A nanobody against a bacterial mRNA interferase

The target is a bacterial mRNA interferase: MTEPRKTPKCGEVWWVDLEPVKGREQGGRRPCLIVSVDEFNRLPHGLVWTVPITSNIRFKHAFAVTARPPDGGLKVESLILAHQLRTLSTERLAKRAGVIPNAVFDEVKKRLALALGF

The starting nanobody, numbered sequentially and not by an antibody scheme, is: EVQLAESGGGLVEPGGSLRLSCAASGRNFRAYRMGWGRQAPGKQRELVATIISSGKAHYVDSVKGRFTISRDNAKNTVYLQMNSLKPEDTAVYYCNADDESKPYSPDESWGQGTQVTVSS

Modelled complex:
């Protein structure tokens, strides 16, 4: 029944478990893109760097990158929010959805590099 | 909830064609976004094509122009026409379904798979 937990790889899209918060009606799973490199992801700290993915077009932004289905296992046209970088525990990664194309990931990397001054 | 049965796989030479079929059982076939994924040896399963209830299709770049997904809502059936097949298309192909009304739910169904082998 339970498969071994896989080490997430750079460029993969994962469904993540959001922690339910009292007074907020929705816990649930949301997609994110793994942007940390495989060497970082394999470290025993149990952390990954991610950017969130949303279908809500109001989050359009110069740092948002469009991803279209079925890329990354995504089901609808989505925005990868490169300006919303966050660290997550690998324990929150529930299910691998897929991997985005290199061309899309390159656009995300450009925005991250710009934001970080590389 | 929905059960999926694939057919049409086989051995084909490079440049050849195959048509896969997926019979879906269960109610409300029109409520589902349908798709095809594939799992090549040593790799993880990835979606390659999807089609929504209205007939709008999407493809990954590696199959665009060579593969065509279609659906027959009256027959609860999805097809994948694969043309100009290459050895790198060798994989187990799986039919996929999810609830079109829930785009941000990870819930989905997969069939048992049908083997496609492209070799000279």

All structures and effects of mutations described here are computed predictions, not measurements.

The first trial makes Asn28Thr + Tyr104Trp + Pro106Asp in the nanobody. Asn28, in CDR1, has no lasting target contact. In CDR3, Tyr104 lies against the target's Trp15, Pro31, Thr54, Ser55 and Val76, hydrogen-bonding to Ser78 and the Ser55 backbone. Pro106 rests on target Trp15 and Arg29, and its backbone bonds to Lys95. The variant scores above the start and becomes the template, the design on which further mutations are made. Trp104 gives up the hydrogen bonds and the Val76 contact, while Asp106 trades the Lys95 bond for a salt bridge to Arg29. The binder's Leu47 and Asn96 also reach target Lys75. These gains may outweigh the losses, but no single mutation can be credited.

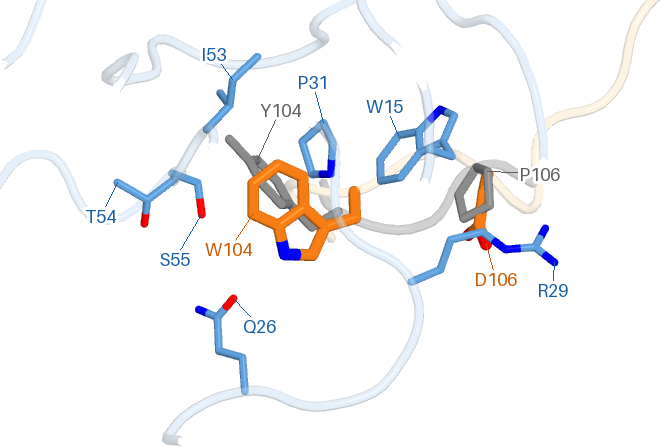
Tyr104Trp and Pro106Asp, with old side chains gray, new ones orange, and target residues including Trp15, Arg29 and Pro31 blue. Throughout, dashed lines are the polar contacts of just the one model drawn; some don't hold up in repeat predictions, and the text doesn't count them.

Trial 2, Glu108Gln, alters a CDR3 residue that forms salt bridges with target Lys75 and Lys95. It ranks far lower than the template, and no reliable binding arrangement is predicted. Glutamine is about the same size but neutral, which suggests that the two lysines call for a negative charge.

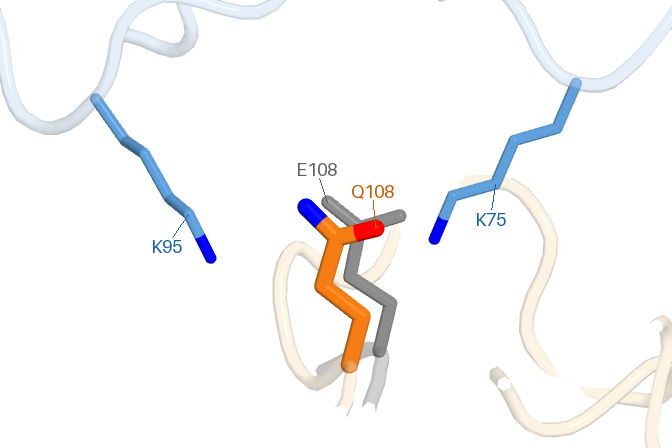
Glu108Gln beside target Lys75 and Lys95.

Trial 3 combines His58Tyr + Asp106Phe + Glu108Arg. His58, in CDR2, touches target Pro69, while the two acids pair with target Arg29, Lys75 and Lys95. The result scores far below the template, with the nanobody's placement uncertain. Removing both acids and putting a positive charge beside the lysines is a likely cause.

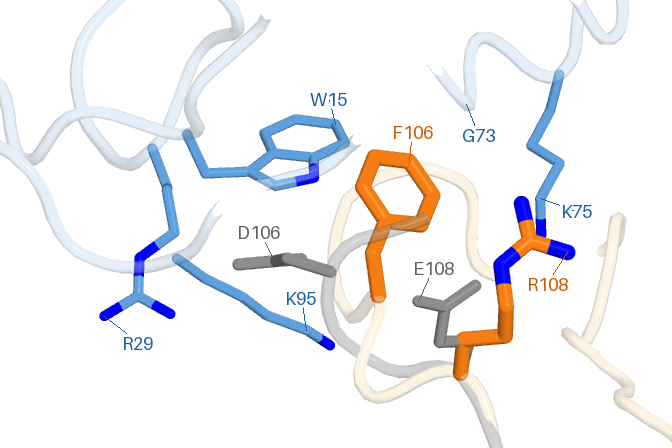
Asp106Phe and Glu108Arg laid onto the template's pose, with target Trp15, Arg29, Lys75 and Lys95.

Trial 4 is His58Tyr + Asp99Pro + Trp104Phe. His58 meets target Pro69, Asp99 in CDR3 has no regular partner, and Trp104 covers target Trp15, Pro31, Thr54 and Ser55. The variant scores about level with the template, which is retained. Tyr58 still meets Pro69, and Phe104 adds target Ile53 and Val76 to the tryptophan's contacts. This patch seems to accept different aromatic rings.

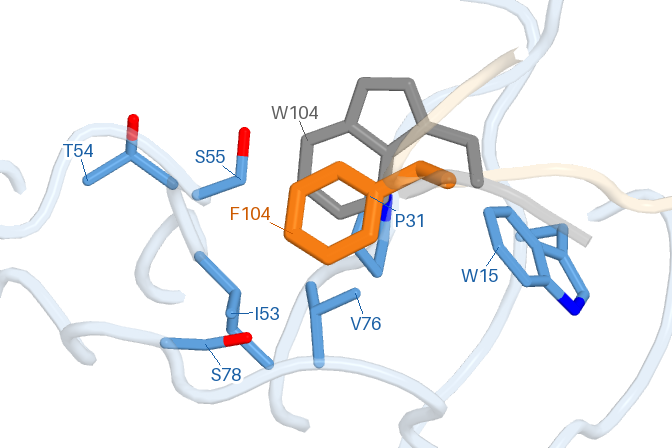
Trp104Phe among target residues including Trp15, Pro31, Ile53 and Val76.

In trial 5, Asn96Tyr replaces a CDR3 residue that hydrogen-bonds to target Lys75. The design ranks much lower. Tyr96 lies against the lysine without that bond, so a small polar amide probably suits the charged group better than a bulky ring does.

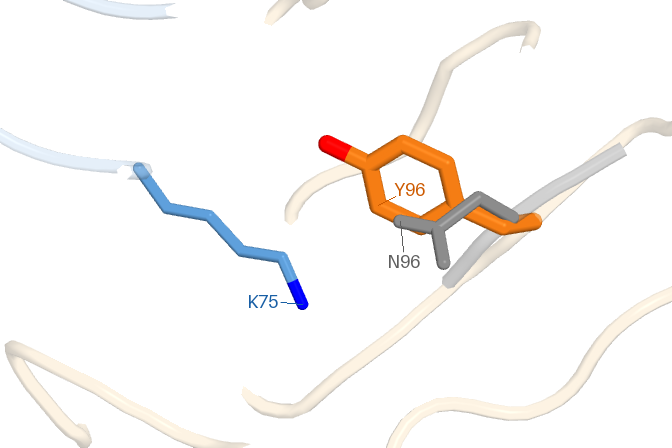
Asn96Tyr next to target Lys75.

Trial 6, Tyr59Arg, changes a CDR2 residue that only grazes target Pro70. It scores below the template. Arg59 makes the same marginal contact, so the contacts do not explain the drop.

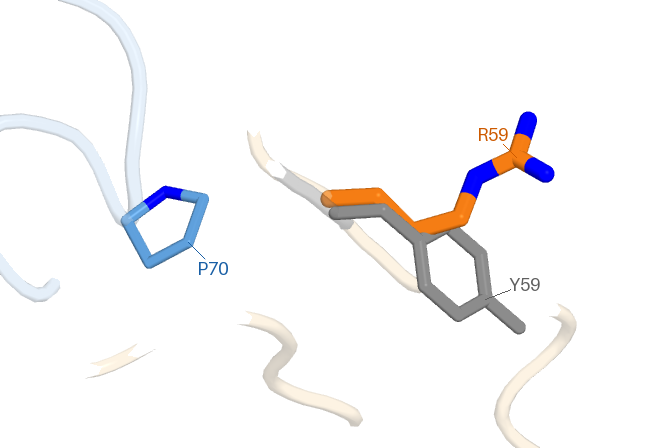
Tyr59Arg near target Pro70.

Trial 7 makes Arg33Asn + Tyr59Trp + Ser105His. Arg33, in CDR1, lies against target Lys75 despite their like charges, while Tyr59 and CDR3's Ser105 just brush target Pro70 and Trp15, respectively. The combination ranks far lower and yields no dependable model of the complex. Losing the arginine's packing may matter, though either of the other mutations could contribute.

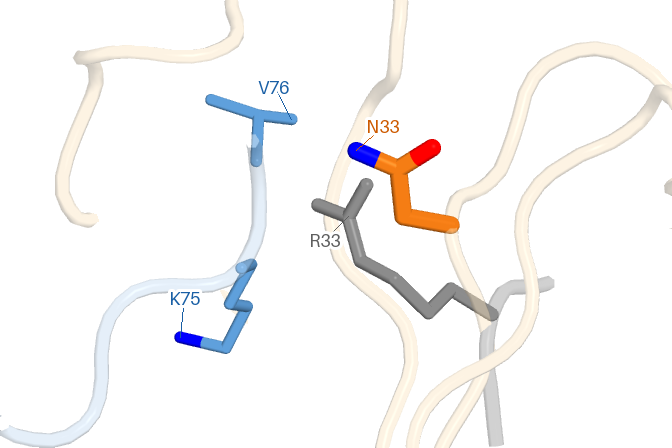
Arg33Asn with target Lys75 and Val76.

Trial 8, Trp104Glu + Glu108Tyr, replaces the ring over target Trp15 and Pro31 and the acid between target Lys75 and Lys95. It scores far below the template, leaving the binding geometry unresolved. Both sites are plausibly mismatched, with a charge on a largely nonpolar patch and a neutral ring between two cations.

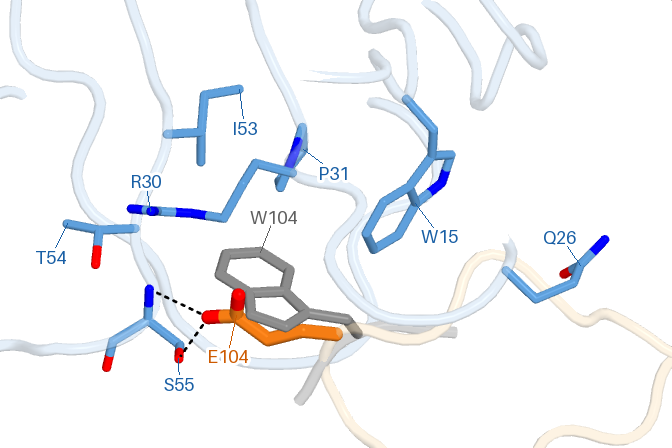
Trp104Glu with target residues including Trp15, Pro31, Thr54 and Ser55.

In trial 9, Asp106Thr changes the residue that touches target Trp15 and forms a salt bridge with Arg29. This variant ranks far lower, and its position on the target is unclear. Threonine offers neither aspartate's charge nor the original proline's rigidity, and may leave this part of the loop unsupported.

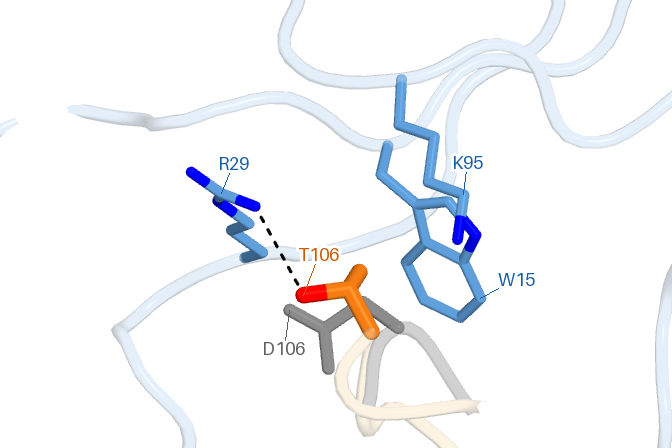
Asp106Thr beside target Trp15, Arg29 and Lys95.

Trial 10, Arg33Glu, reverses the charge of the binder residue lying against target Lys75. It scores far below the template, and no trustworthy complex emerges. Simple electrostatics would predict a gain, so the arginine's long side chain may matter more, either for packing or for supporting the acidic CDR3 loop.

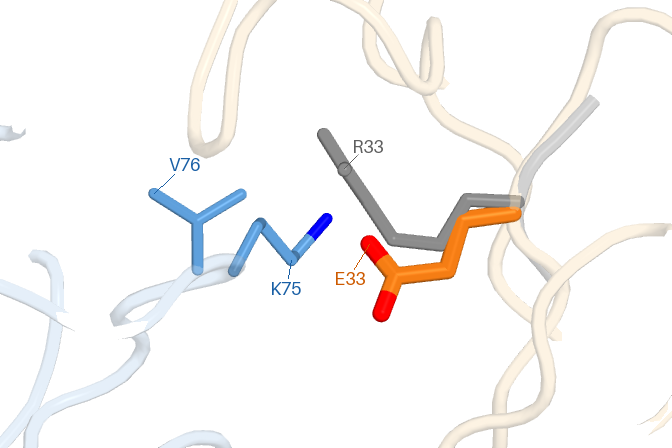
Arg33Glu laid onto the template's pose, with target Lys75 and Val76.

Trial 11 pairs Trp104Tyr + Glu108Asp. The tryptophan covers target Trp15, Pro31, Thr54 and Ser55, and the glutamate bridges target Lys75 and Lys95. Ranking higher, this design becomes the new template. Tyr104 keeps the ring contacts, regains target Val76, and hydrogen-bonds to Ser78 and the backbones of Thr54 and Ser55. Asp108 holds both salt bridges with a shorter side chain. The added hydrogen bonds, a less flexible acid, or both could account for the gain.

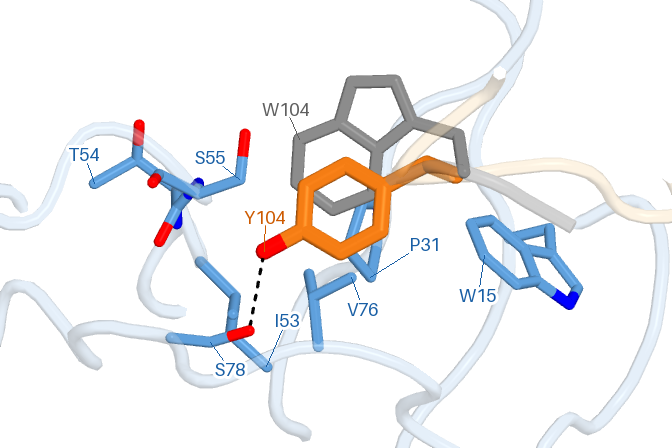
Trp104Tyr among target residues including Trp15, Thr54, Ser55 and Ser78.

Trial 12 is Pro103Ala + Tyr104Leu, affecting a CDR3 proline that rests on target Val76 and the tyrosine just restored to the Trp15 patch. The pair scores far below the new template, with no well-defined docking. Leucine has neither a flat ring nor a hydroxyl, and alanine may loosen the loop.

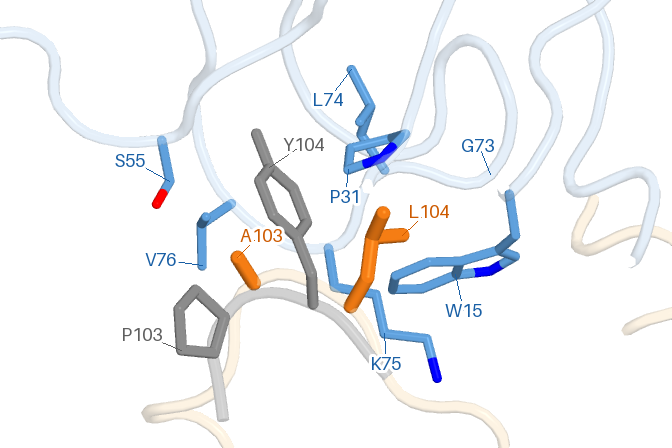
Pro103Ala and Tyr104Leu with target residues including Trp15, Pro31, Ser55 and Val76.

Trial 13 makes Tyr104Thr + Asp106Trp. Both old residues touch target Trp15, and Asp106 also pairs with Arg29 and bonds through its backbone to Lys95. The variant ranks much lower and cannot be placed reliably. Threonine is probably too short to span the tyrosine's site, and tryptophan may crowd position 106.

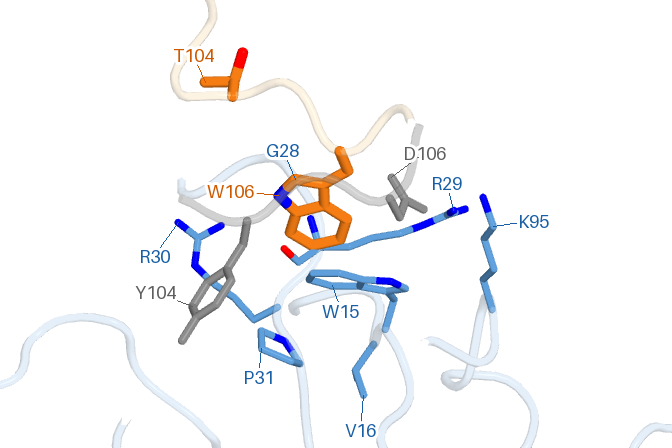
Tyr104Thr and Asp106Trp laid onto the template's pose, near target Trp15, Arg29, Pro31 and Lys95.

Trial 14 brings Tyr59His + Asp98Ala + Asp106Tyr. Tyr59 skims target Pro69 and Pro70, while the CDR3 acids Asp98 and Asp106 pair with target Lys75 and Arg29, respectively. It scores far below the template, and the modelled interface is uncertain. Removing two acids from a basic surface is a plausible reason, though their effects cannot be separated.

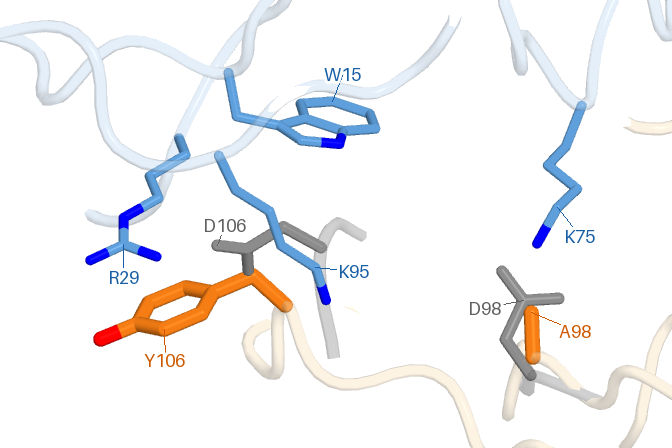
Asp98Ala and Asp106Tyr laid onto the template's pose, with target Trp15, Arg29, Lys75 and Lys95.

Trial 15, Asp106Pro, returns the starting residue to the position that contacts target Trp15, Arg29 and Lys95. The variant scores above the template and takes its place. Pro106 loses the Arg29 salt bridge but keeps the packing and the backbone bond, and the binder's Pro103 now also reaches target Ser55. The salt bridge thus appears dispensable when proline is present, perhaps because its ring holds the loop in a suitable shape.

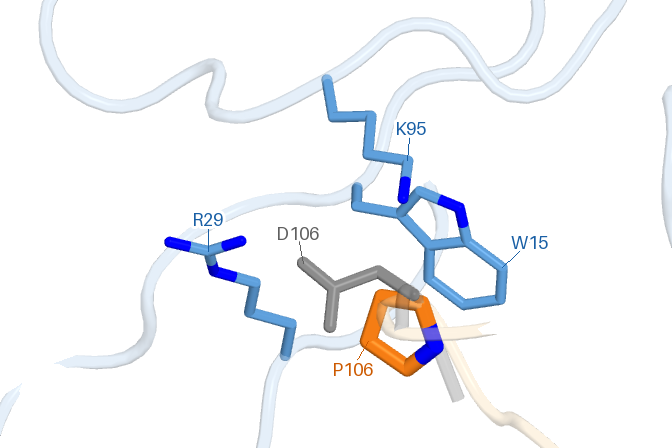
Asp106Pro beside target Trp15, Arg29 and Lys95.

In trial 16, Arg33Tyr + Asp108Pro replaces two partners of target Lys75, the second of which also pairs with Lys95. The design ranks far lower, without a convincing binding mode. Proline cannot form the salt bridges and may bend the loop, while the tyrosine's share is unknown.

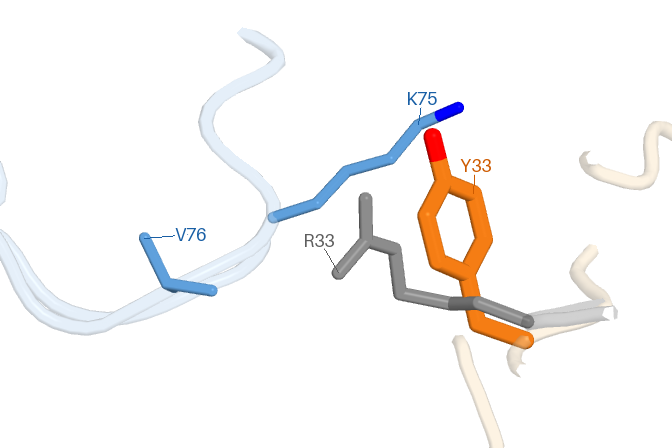
Arg33Tyr laid onto the template's pose, with target Lys75 and Val76.

Trial 17 is Tyr59Ala + Pro103Tyr. Tyr59 lightly touches target Pro69 and Pro70, and Pro103 sits against target Ser55 and Val76. This pair scores far below the template, and its contacts cannot be assigned with confidence. A compact, rigid residue may be needed to position Tyr104, although the change at 59 could also contribute.

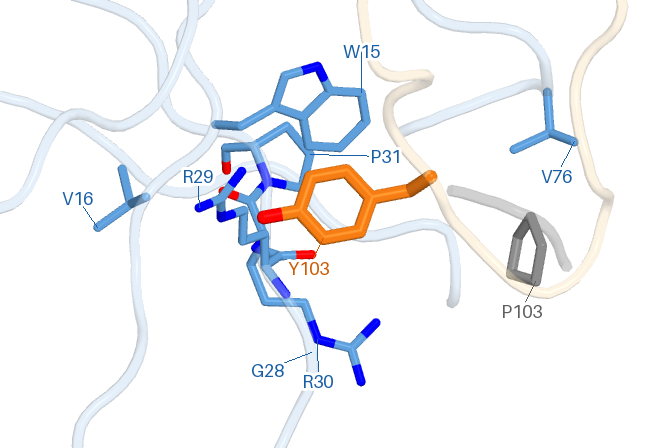
Pro103Tyr laid onto the template's pose, near target Trp15, Arg29, Pro31 and Val76.

Trial 18 makes Tyr59Lys + Pro106Arg + Asp108Pro. Tyr59 borders target Pro69 and Pro70, Pro106 rests on target Trp15 and Arg29, and Asp108 bridges target Lys75 and Lys95. The variant ranks far lower, with no settled orientation. It probably suffers from losing an acid and bringing positive charge toward an already basic surface.

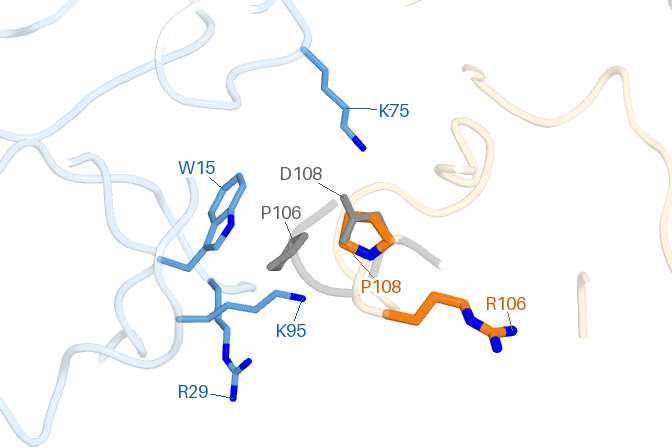
Pro106Arg and Asp108Pro laid onto the template's pose, with target Trp15, Arg29, Lys75 and Lys95.

The best design overall is the template from trial 15: EVQLAESGGGLVEPGGSLRLSCAASGRTFRAYRMGWGRQAPGKQRELVATIISSGKAHYVDSVKGRFTISRDNAKNTVYLQMNSLKPEDTAVYYCNADDESKPYSPDDSWGQGTQVTVSS

It scores far above the start, and its interface is predicted with confidence. Because positions 104 and 106 return to their original residues, the net change is only Asn28Thr + Glu108Asp. Asp108 is the likelier contributor, since Thr28 has no lasting target contact, but neither mutation is tested alone.

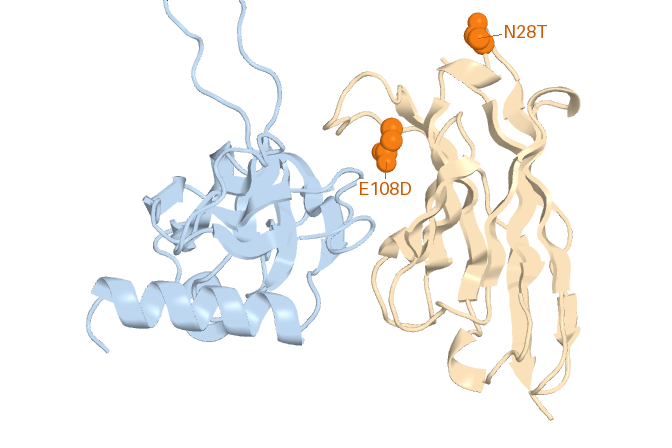
The final complex, with the target pale blue, the binder pale orange, and the side chains from Asn28Thr and Glu108Asp as orange spheres.

Against this target, the predictions favor an interface carried mainly by CDR3. Binder position 104 calls for an aromatic ring over target Trp15 and Pro31, with tyrosine also supplying hydrogen bonds, and prolines suit positions 103 and 106 on either side. Position 108 calls for an acid, aspartate in the best design, between target Lys75 and Lys95. The binder's Arg33, Asn96 and Asp98 surround Lys75 with packing, a hydrogen bond and a salt bridge, respectively. Framework contacts, including Glu46 with target Arg96 and Leu47 and Val60 with target Pro70, are present throughout the comparison of start and finish but remain untested. The predictions disfavor a neutral or positive residue at 108, a bulky ring at 96, threonine at 106, arginine at 59 and charge reversal at 33. Non-aromatic residues at 104 also fare poorly, though they are tried only alongside other mutations.